Fitting an antibody Fv to a MerR-type helix-turn-helix protein

A surface that mixes charged and aromatic side chains sets a binder two tasks: it must cover the nonpolar parts, and it must leave each charge with a partner or with access to water. The target here, a bacterial HTH MerR-type domain-containing protein, presents such a surface, with arginines, lysines and acidic residues lying among tyrosines and methionines on helices and adjoining loops.

Target sequence: MHVQNYTPGEILEKVGKGLNRDKLAYFVREGYLQPQKVQRGGQVYKYYLESDLWILDRAMMYMEKYQTRPRAAFERARQEFQQTELKLE

Starting antibody Fv: VH: EVQLVESGGDLVKPGGSLKLSCAASGFDFSFYGMSWVRQTPDKRLEWVATISWWKDSTYYPDSVKGRFTISRDNAKNTLYLQMSSLKSEDSAMYYCARDSDNDDYALDYWGQGTLVTVSA VL: DIVMTQSPSSLTVTAGEKVTMSCTSSQSLYHDFHGQNALTWYQQKPGQPPKVLIYWASTRHSGVPDRFTGSGSGTDFTLTISSVQAEDLAVYYCQNPAMGKYTFGGGTKLELK

The two are predicted to dock like this:
Amino acid sequence: MHVQNYTPGEILEKVGKGLNRDKLAYFVREGYLQPQKVQRGGQVYKYYLESDLWILDRAMMYMEKYQTRPRAAFERARQEFQQTELKLE
Amino acid sequence: EVQLVESGGDLVKPGGSLKLSCAASGFDFSFYGMSWVRQTPDKRLEWVATISWWKDSTYYPDSVKGRFTISRDNAKNTLYLQMSSLKSEDSAMYYCARDSDNDDYALDYWGQGTLVTVSA
Amino acid sequence: DIVMTQSPSSLTVTAGEKVTMSCTSSQSLYHDFHGQNALTWYQQKPGQPPKVLIYWASTRHSGVPDRFTGSGSGTDFTLTISSVQAEDLAVYYCQNPAMGKYTFGGGTKLELK
């Protein structure tokens, strides 16, 4: 469900947990997150979905708790997200 | 190509200090954990310090805790090991090593090492 | 602290022979999050730094020949070389790679006649 979109600044504020712009940019560059891109007035803006927020928050918790690197943390978070969606369907 | 080049190894007297450097290239340095591992003359490997990419947390074994400090300068792609209160048992080849990026919990690239000798 | 013990300390064999070396840990290396045993094997050839051979006890690193097999679980692990070749002359180390508690075994030296 894509009712609400978040700016990068909103993602940083809502997630916390030591997330900063450099780390967020890294996750996007490596493909762990794929924000929507919107071109407006010659500028490109990035927006994140509610599902992106949920997955990122979960992955950050795994990285902190288990000292894992991002790939394993995001894989686990996405699997949990998919399982949650299947139960609600 | 990943490259790690250690420098700063020297002959020092007991109680002395030394700062090692590791110049990194070929990867996004700031997004990898980095470690120092030493090899003593009897060929034993001993881990001496790790700095995580996540929150820059640092970890040390009891044998060096309080005497060694690992740090990094991400703008210069350089890892450091500040050693103080050096003892003869600190004599070793010091390697800089990178933590793997795929959670296999391995030190996947190592430098060629820099030699530290602590002798009266 | 976890103690890693390797045996034997050295082996002398003829090329083509099968060799087996042992690594034991004082505590289980099972990693709850990954559901696998966190044990890494390194190979160090003379005059070179160590190189990763096997991680997660049994997974070969990229480019490692099929003759290298890692096995075991919990506290008991084995590295097997099915047919030793001249280029396998090295010291082999096992390692507990847990963050903040990296410990290495004492090594097994492989020599060829």

All structures and binding effects described here are computed rather than measured. Residues are numbered sequentially along each chain, without an antibody numbering scheme. Each mutant is made from, and compared with, the working design, meaning the best design so far.

Heavy-chain Gly33Glu puts an acid in CDR-H1, where the glycine only grazes target Arg69. The mutant is predicted to bind the target worse and is set aside. It has no reliably modelled pose, so its contacts are unknown. Although glutamate complements arginine in charge, there may be too little room here for a side chain.

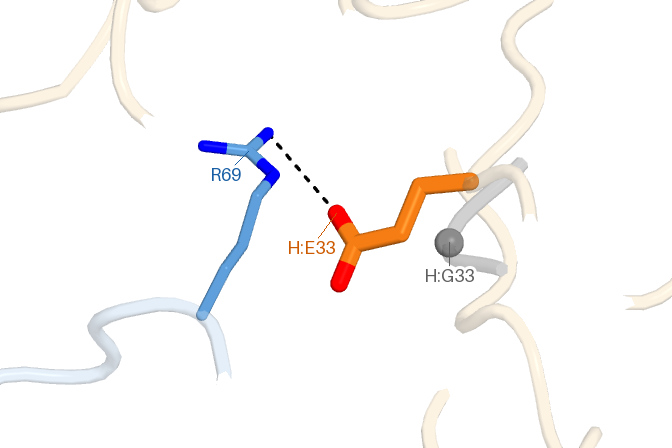
Heavy-chain Gly33Glu is shown beside target Arg69, with the old residue in gray, the new one in orange and the target in blue. Each close-up shows one of several predicted models, with close polar atoms joined by dashes; the text follows the consensus of the predictions, so the two can differ.

Light-chain Phe33Ala removes a CDR-L1 ring that rests against target Tyr62, Tyr66, Thr68, Ala72 and Arg76, while its backbone hydrogen-bonds to that arginine. The mutant is dropped, since its computed binding is weaker. No dependable pose emerges, but a methyl group presumably cannot cover the surface that the ring does.

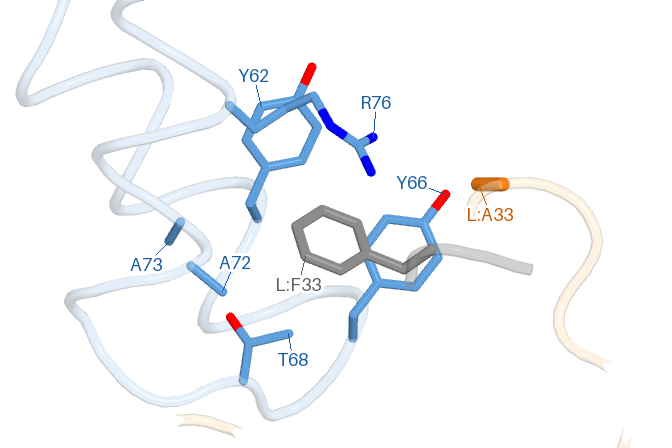
Light-chain Phe33Ala is overlaid on the earlier pose, among target Tyr62, Tyr66, Thr68, Ala72 and Arg76.

Heavy-chain Phe31Leu alters a CDR-H1 residue that lies against target Asp22 and Tyr26 and makes a backbone hydrogen bond to target Arg69. Predicted recognition of the target is poorer than in the working design, so phenylalanine stays. The mutant's placement is uncertain. Leucine is also hydrophobic, which suggests that the size or flatness of the ring matters.

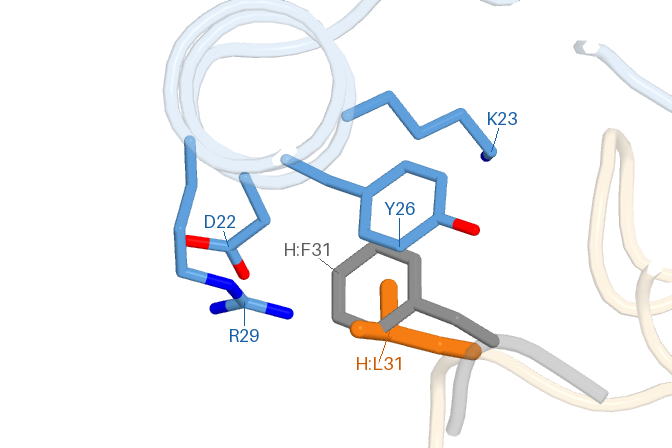
Heavy-chain Phe31Leu is shown with target Asp22, Lys23, Tyr26 and Arg29.

Heavy-chain Gly33Arg places a long, basic side chain at the glycine that skims target Arg69. The change lowers the expected affinity and is discarded. The bound arrangement is unresolved. Charge repulsion could contribute, but glutamate also loses here, so crowding or a need for glycine's backbone freedom better fits both results.

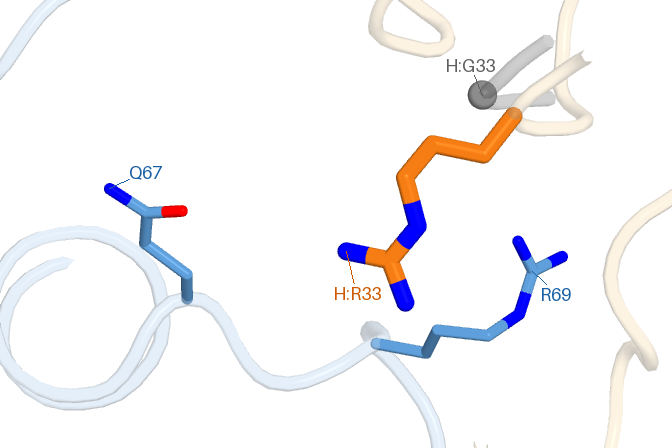
Heavy-chain Gly33Arg is shown near target Gln67 and Arg69.

Heavy-chain Phe31Ala cuts away the ring that meets target Asp22 and Tyr26. This mutant is modelled as binding worse and is not kept. It yields no trustworthy pose, but together with the leucine result it suggests that aliphatic groups replace the ring poorly beside the target's tyrosine.

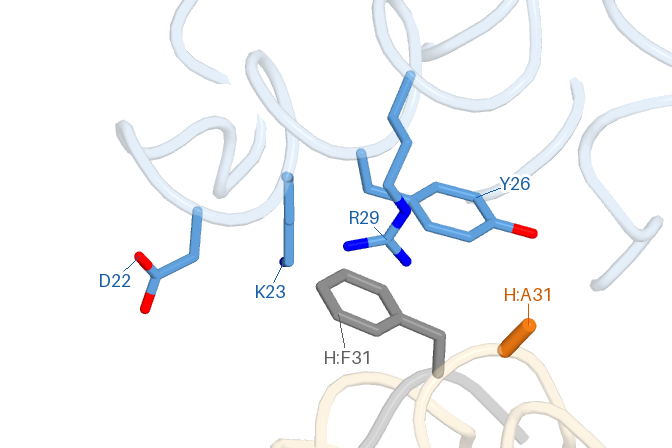
Heavy-chain Phe31Ala is shown with target Asp22, Lys23, Tyr26 and Arg29.

Heavy-chain Asp28Trp replaces a CDR-H1 acid that forms a salt bridge with target Arg29 but also sits near the like charge of target Glu30. The mutant is rejected for weaker predicted binding. Its contacts cannot be assigned with confidence. The salt bridge may be worth more than relief from the repulsion, or the indole may simply be too bulky.

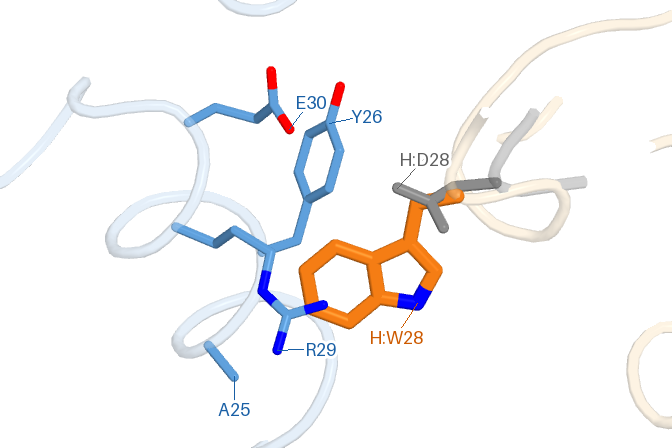
Heavy-chain Asp28Trp is shown with target Ala25, Tyr26, Arg29 and Glu30.

Heavy-chain Asn102Ser shortens a CDR-H3 residue in marginal contact with target Arg69 and Arg71. Computed recognition is poorer than in the working design, which remains the starting sequence. The mutant has no settled pose, and such faint original contacts do not explain the loss. Asparagine might help to shape the loop.

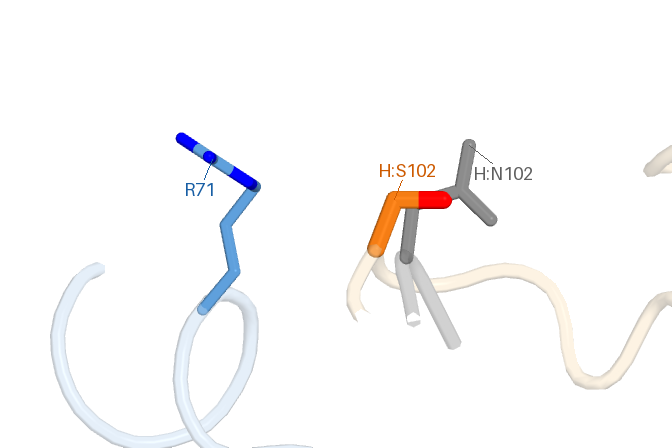
Heavy-chain Asn102Ser is shown near target Arg71.

Heavy-chain Trp54Ile substitutes a smaller, branched side chain for a CDR-H2 indole that leans on target Lys23 and Met60. The change gives a greatly improved predicted affinity, and this mutant becomes the working design.

Isoleucine keeps both contacts, adds target Met63 and makes a backbone hydrogen bond to target Lys23. Elsewhere, heavy-chain Lys55 now packs against target Lys17 and Glu64, and heavy-chain Tyr105 against target Gln67. Hydrogen bonds are lost between heavy-chain Tyr59 and target Gln67, and between the backbone of heavy-chain Ser100 and target Arg69. A compact hydrocarbon probably suits the methionines and the nonpolar stem of the lysine, allowing the surrounding loop to seat better.

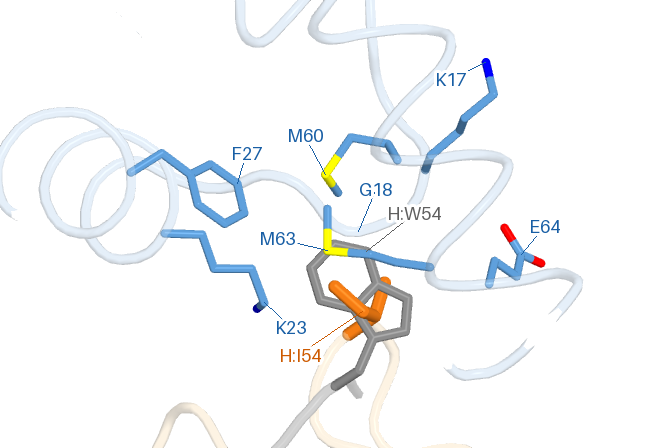
Heavy-chain Trp54Ile is shown among target Lys17, Lys23, Phe27, Met60, Met63 and Glu64.

Heavy-chain Trp53Asp changes the neighboring tryptophan, which nestles against target Lys23, Phe27, Met63 and Pro70. The mutant is predicted to bind far worse, so tryptophan is retained. No reliable complex is obtained. A short carboxylate would probably leave this largely nonpolar patch uncovered and be costly to bury, even with a lysine nearby.

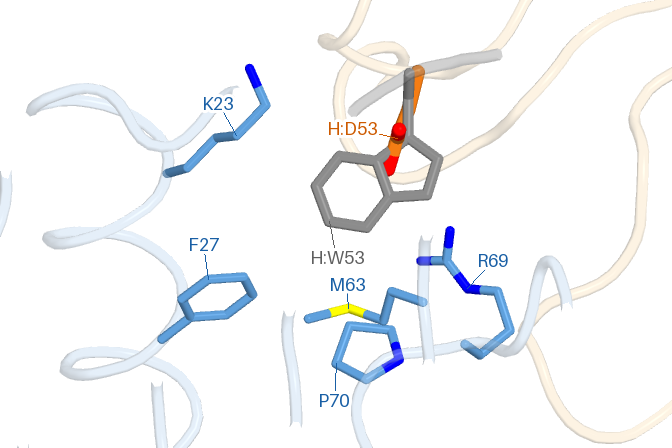
Heavy-chain Trp53Asp is overlaid on the earlier pose, with target Lys23, Phe27, Met63, Arg69 and Pro70.

Heavy-chain Tyr59Trp enlarges a CDR-H2 ring that now only brushes target Gln67. The mutant is kept as the working design, since its computed binding is better. Tryptophan packs against the glutamine, and its broader face plausibly closes a gap that tyrosine leaves.

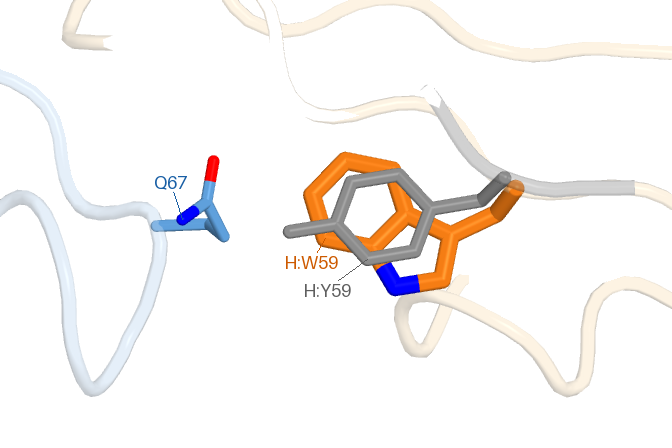
Heavy-chain Tyr59Trp is shown beside target Gln67.

Heavy-chain Asp99Gln exchanges an acid for a neutral amide at a CDR-H3 position that has no persistent contact with the target. Predicted recognition improves over that of the working design, and the change is carried forward. Glutamine makes no steady contact either, so contacts do not explain the gain. An indirect effect on loop shape or local charge is possible.

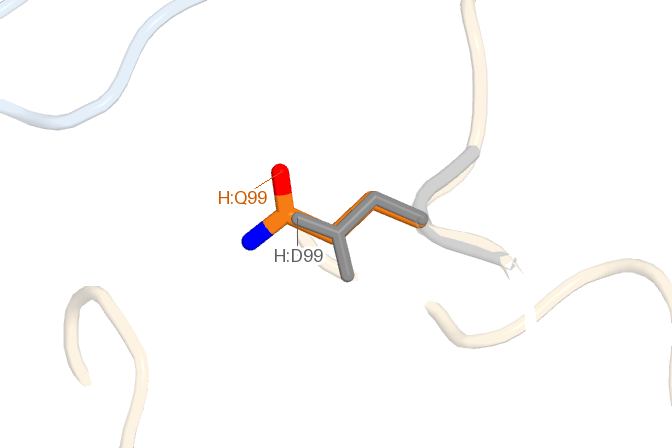
Heavy-chain Asp99Gln is shown with no target residue close enough to draw.

Heavy-chain Ile54Trp restores the original residue in the new background, replacing the isoleucine that touches target Lys23, Met60 and Met63. The expected affinity is compromised, and isoleucine stays.

Tryptophan preserves those contacts and the backbone hydrogen bond to target Lys23, and also reaches target Gly18, Leu19, Phe27 and Glu64. That glutamate gains a salt bridge with heavy-chain Lys55 but loses a hydrogen bond with heavy-chain Ser57. Touching more residues need not mean fitting better: the indole may force its neighbors into a less favorable arrangement.

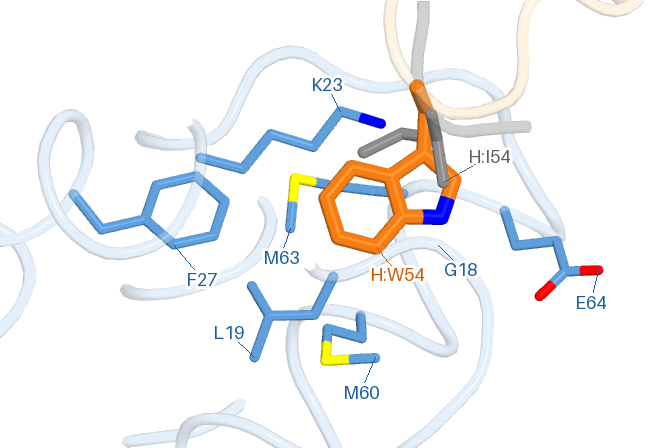
Heavy-chain Ile54Trp is shown among target Gly18, Leu19, Lys23, Phe27, Met60, Met63 and Glu64.

Light-chain Phe33His puts a smaller, more polar ring where phenylalanine now contacts target Tyr62, Tyr66, Thr68 and Arg76. The mutant is modelled as binding far worse and is set aside. Its pose is uncertain, but imidazole probably offers too little nonpolar surface to the target's tyrosines.

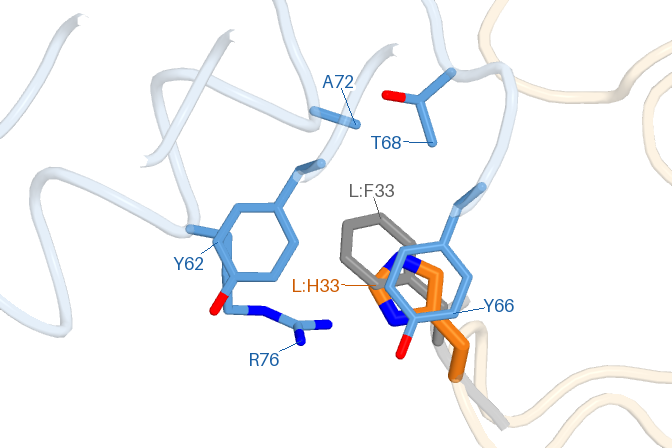
Light-chain Phe33His is overlaid on the earlier pose, among target Tyr62, Tyr66, Thr68, Ala72 and Arg76.

Heavy-chain Ile54Thr keeps a branched side chain next to target Lys23, Met60 and Met63, but shrinks it and adds a hydroxyl. The mutant is dropped, with much weaker predicted binding. It cannot be placed reliably on the target. Being smaller than tryptophan is apparently not enough, and the position seems to need isoleucine's hydrocarbon surface as well.

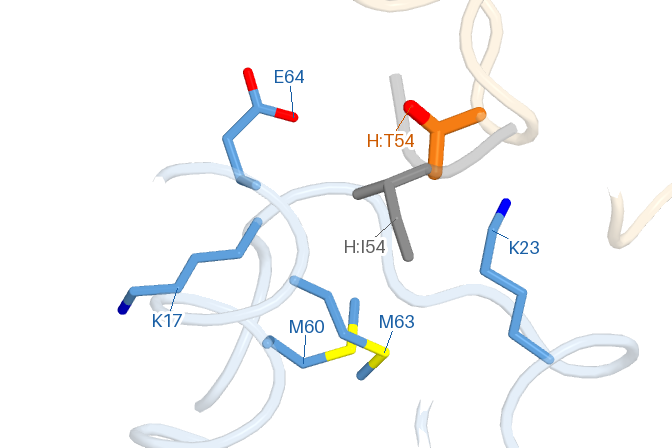
Heavy-chain Ile54Thr is overlaid on the earlier pose, with target Lys17, Lys23, Met60, Met63 and Glu64.

Light-chain Phe33Tyr adds a hydroxyl to the ring lodged among target Tyr62, Tyr66, Thr68 and Arg76. Computed recognition is far poorer than in the working design, so phenylalanine remains. No dependable pose shows why, but the hydroxyl may clash or be buried without a partner. With alanine and histidine also disfavored, this site appears to select for both size and nonpolar character.

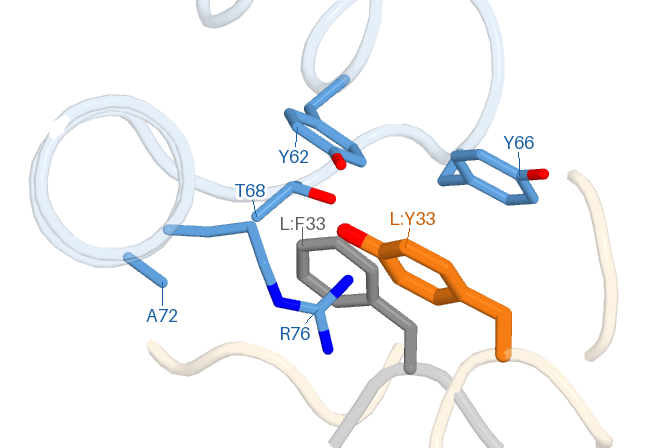
Light-chain Phe33Tyr is shown among target Tyr62, Tyr66, Thr68, Ala72 and Arg76.

The best design overall carries heavy-chain Trp54Ile, Tyr59Trp and Asp99Gln, with the light chain unchanged. It is predicted to bind far better than the starting Fv, and its interface is modelled with confidence.

Final design: VH: EVQLVESGGDLVKPGGSLKLSCAASGFDFSFYGMSWVRQTPDKRLEWVATISWIKDSTWYPDSVKGRFTISRDNAKNTLYLQMSSLKSEDSAMYYCARQSDNDDYALDYWGQGTLVTVSA VL: DIVMTQSPSSLTVTAGEKVTMSCTSSQSLYHDFHGQNALTWYQQKPGQPPKVLIYWASTRHSGVPDRFTGSGSGTDFTLTISSVQAEDLAVYYCQNPAMGKYTFGGGTKLELK

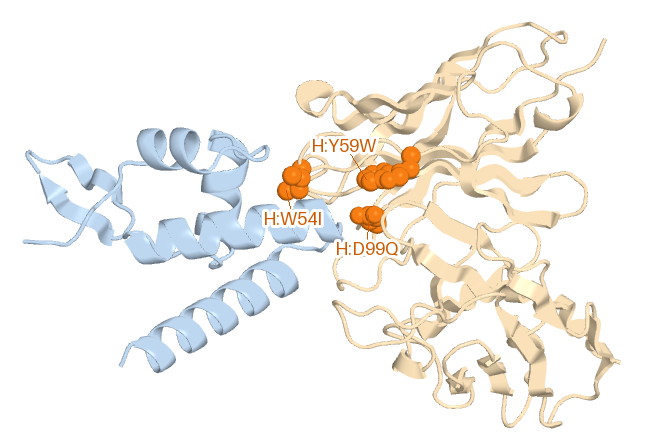
The whole final complex is shown with the target in pale blue, the binder in pale orange and the side chains that differ from the start as orange spheres.

Against this target, the predictions favor closely fitted nonpolar side chains. Heavy-chain Trp53 and Ile54 together cover target Lys23, Phe27, Met60, Met63 and Pro70, with a large aromatic at the first position and a medium-sized aliphatic at the second. Phenylalanine is preferred at heavy-chain position 31, against target Tyr26, and at light-chain position 33, against target Tyr62 and Tyr66. A broad ring at heavy-chain position 59 suits target Gln67.

Polar contacts accompany this packing. Heavy-chain Asp28 and Asp101 form salt bridges with target Arg29 and Arg69 respectively, and heavy-chain Ser57 hydrogen-bonds to target Glu64. Heavy-chain Asp103 bonds to the target backbone at Arg69 and Ala72, as heavy-chain Tyr105 does at target Tyr66. Of these binder residues, only Asp28 is tested by a change. In the heavy chain, the predictions also favor Gly33, Gln99 and Asn102, although these make little or no contact.

The changes to avoid, on the same computed evidence, are small or polar replacements at heavy-chain positions 53 and 54 and light-chain position 33, and loss of the ring at heavy-chain position 31. Long charged side chains at heavy-chain position 33 are likewise disfavored, as is tryptophan at heavy-chain position 28 or 54. A nearby positive charge on the target is not in itself a reason to introduce an acid.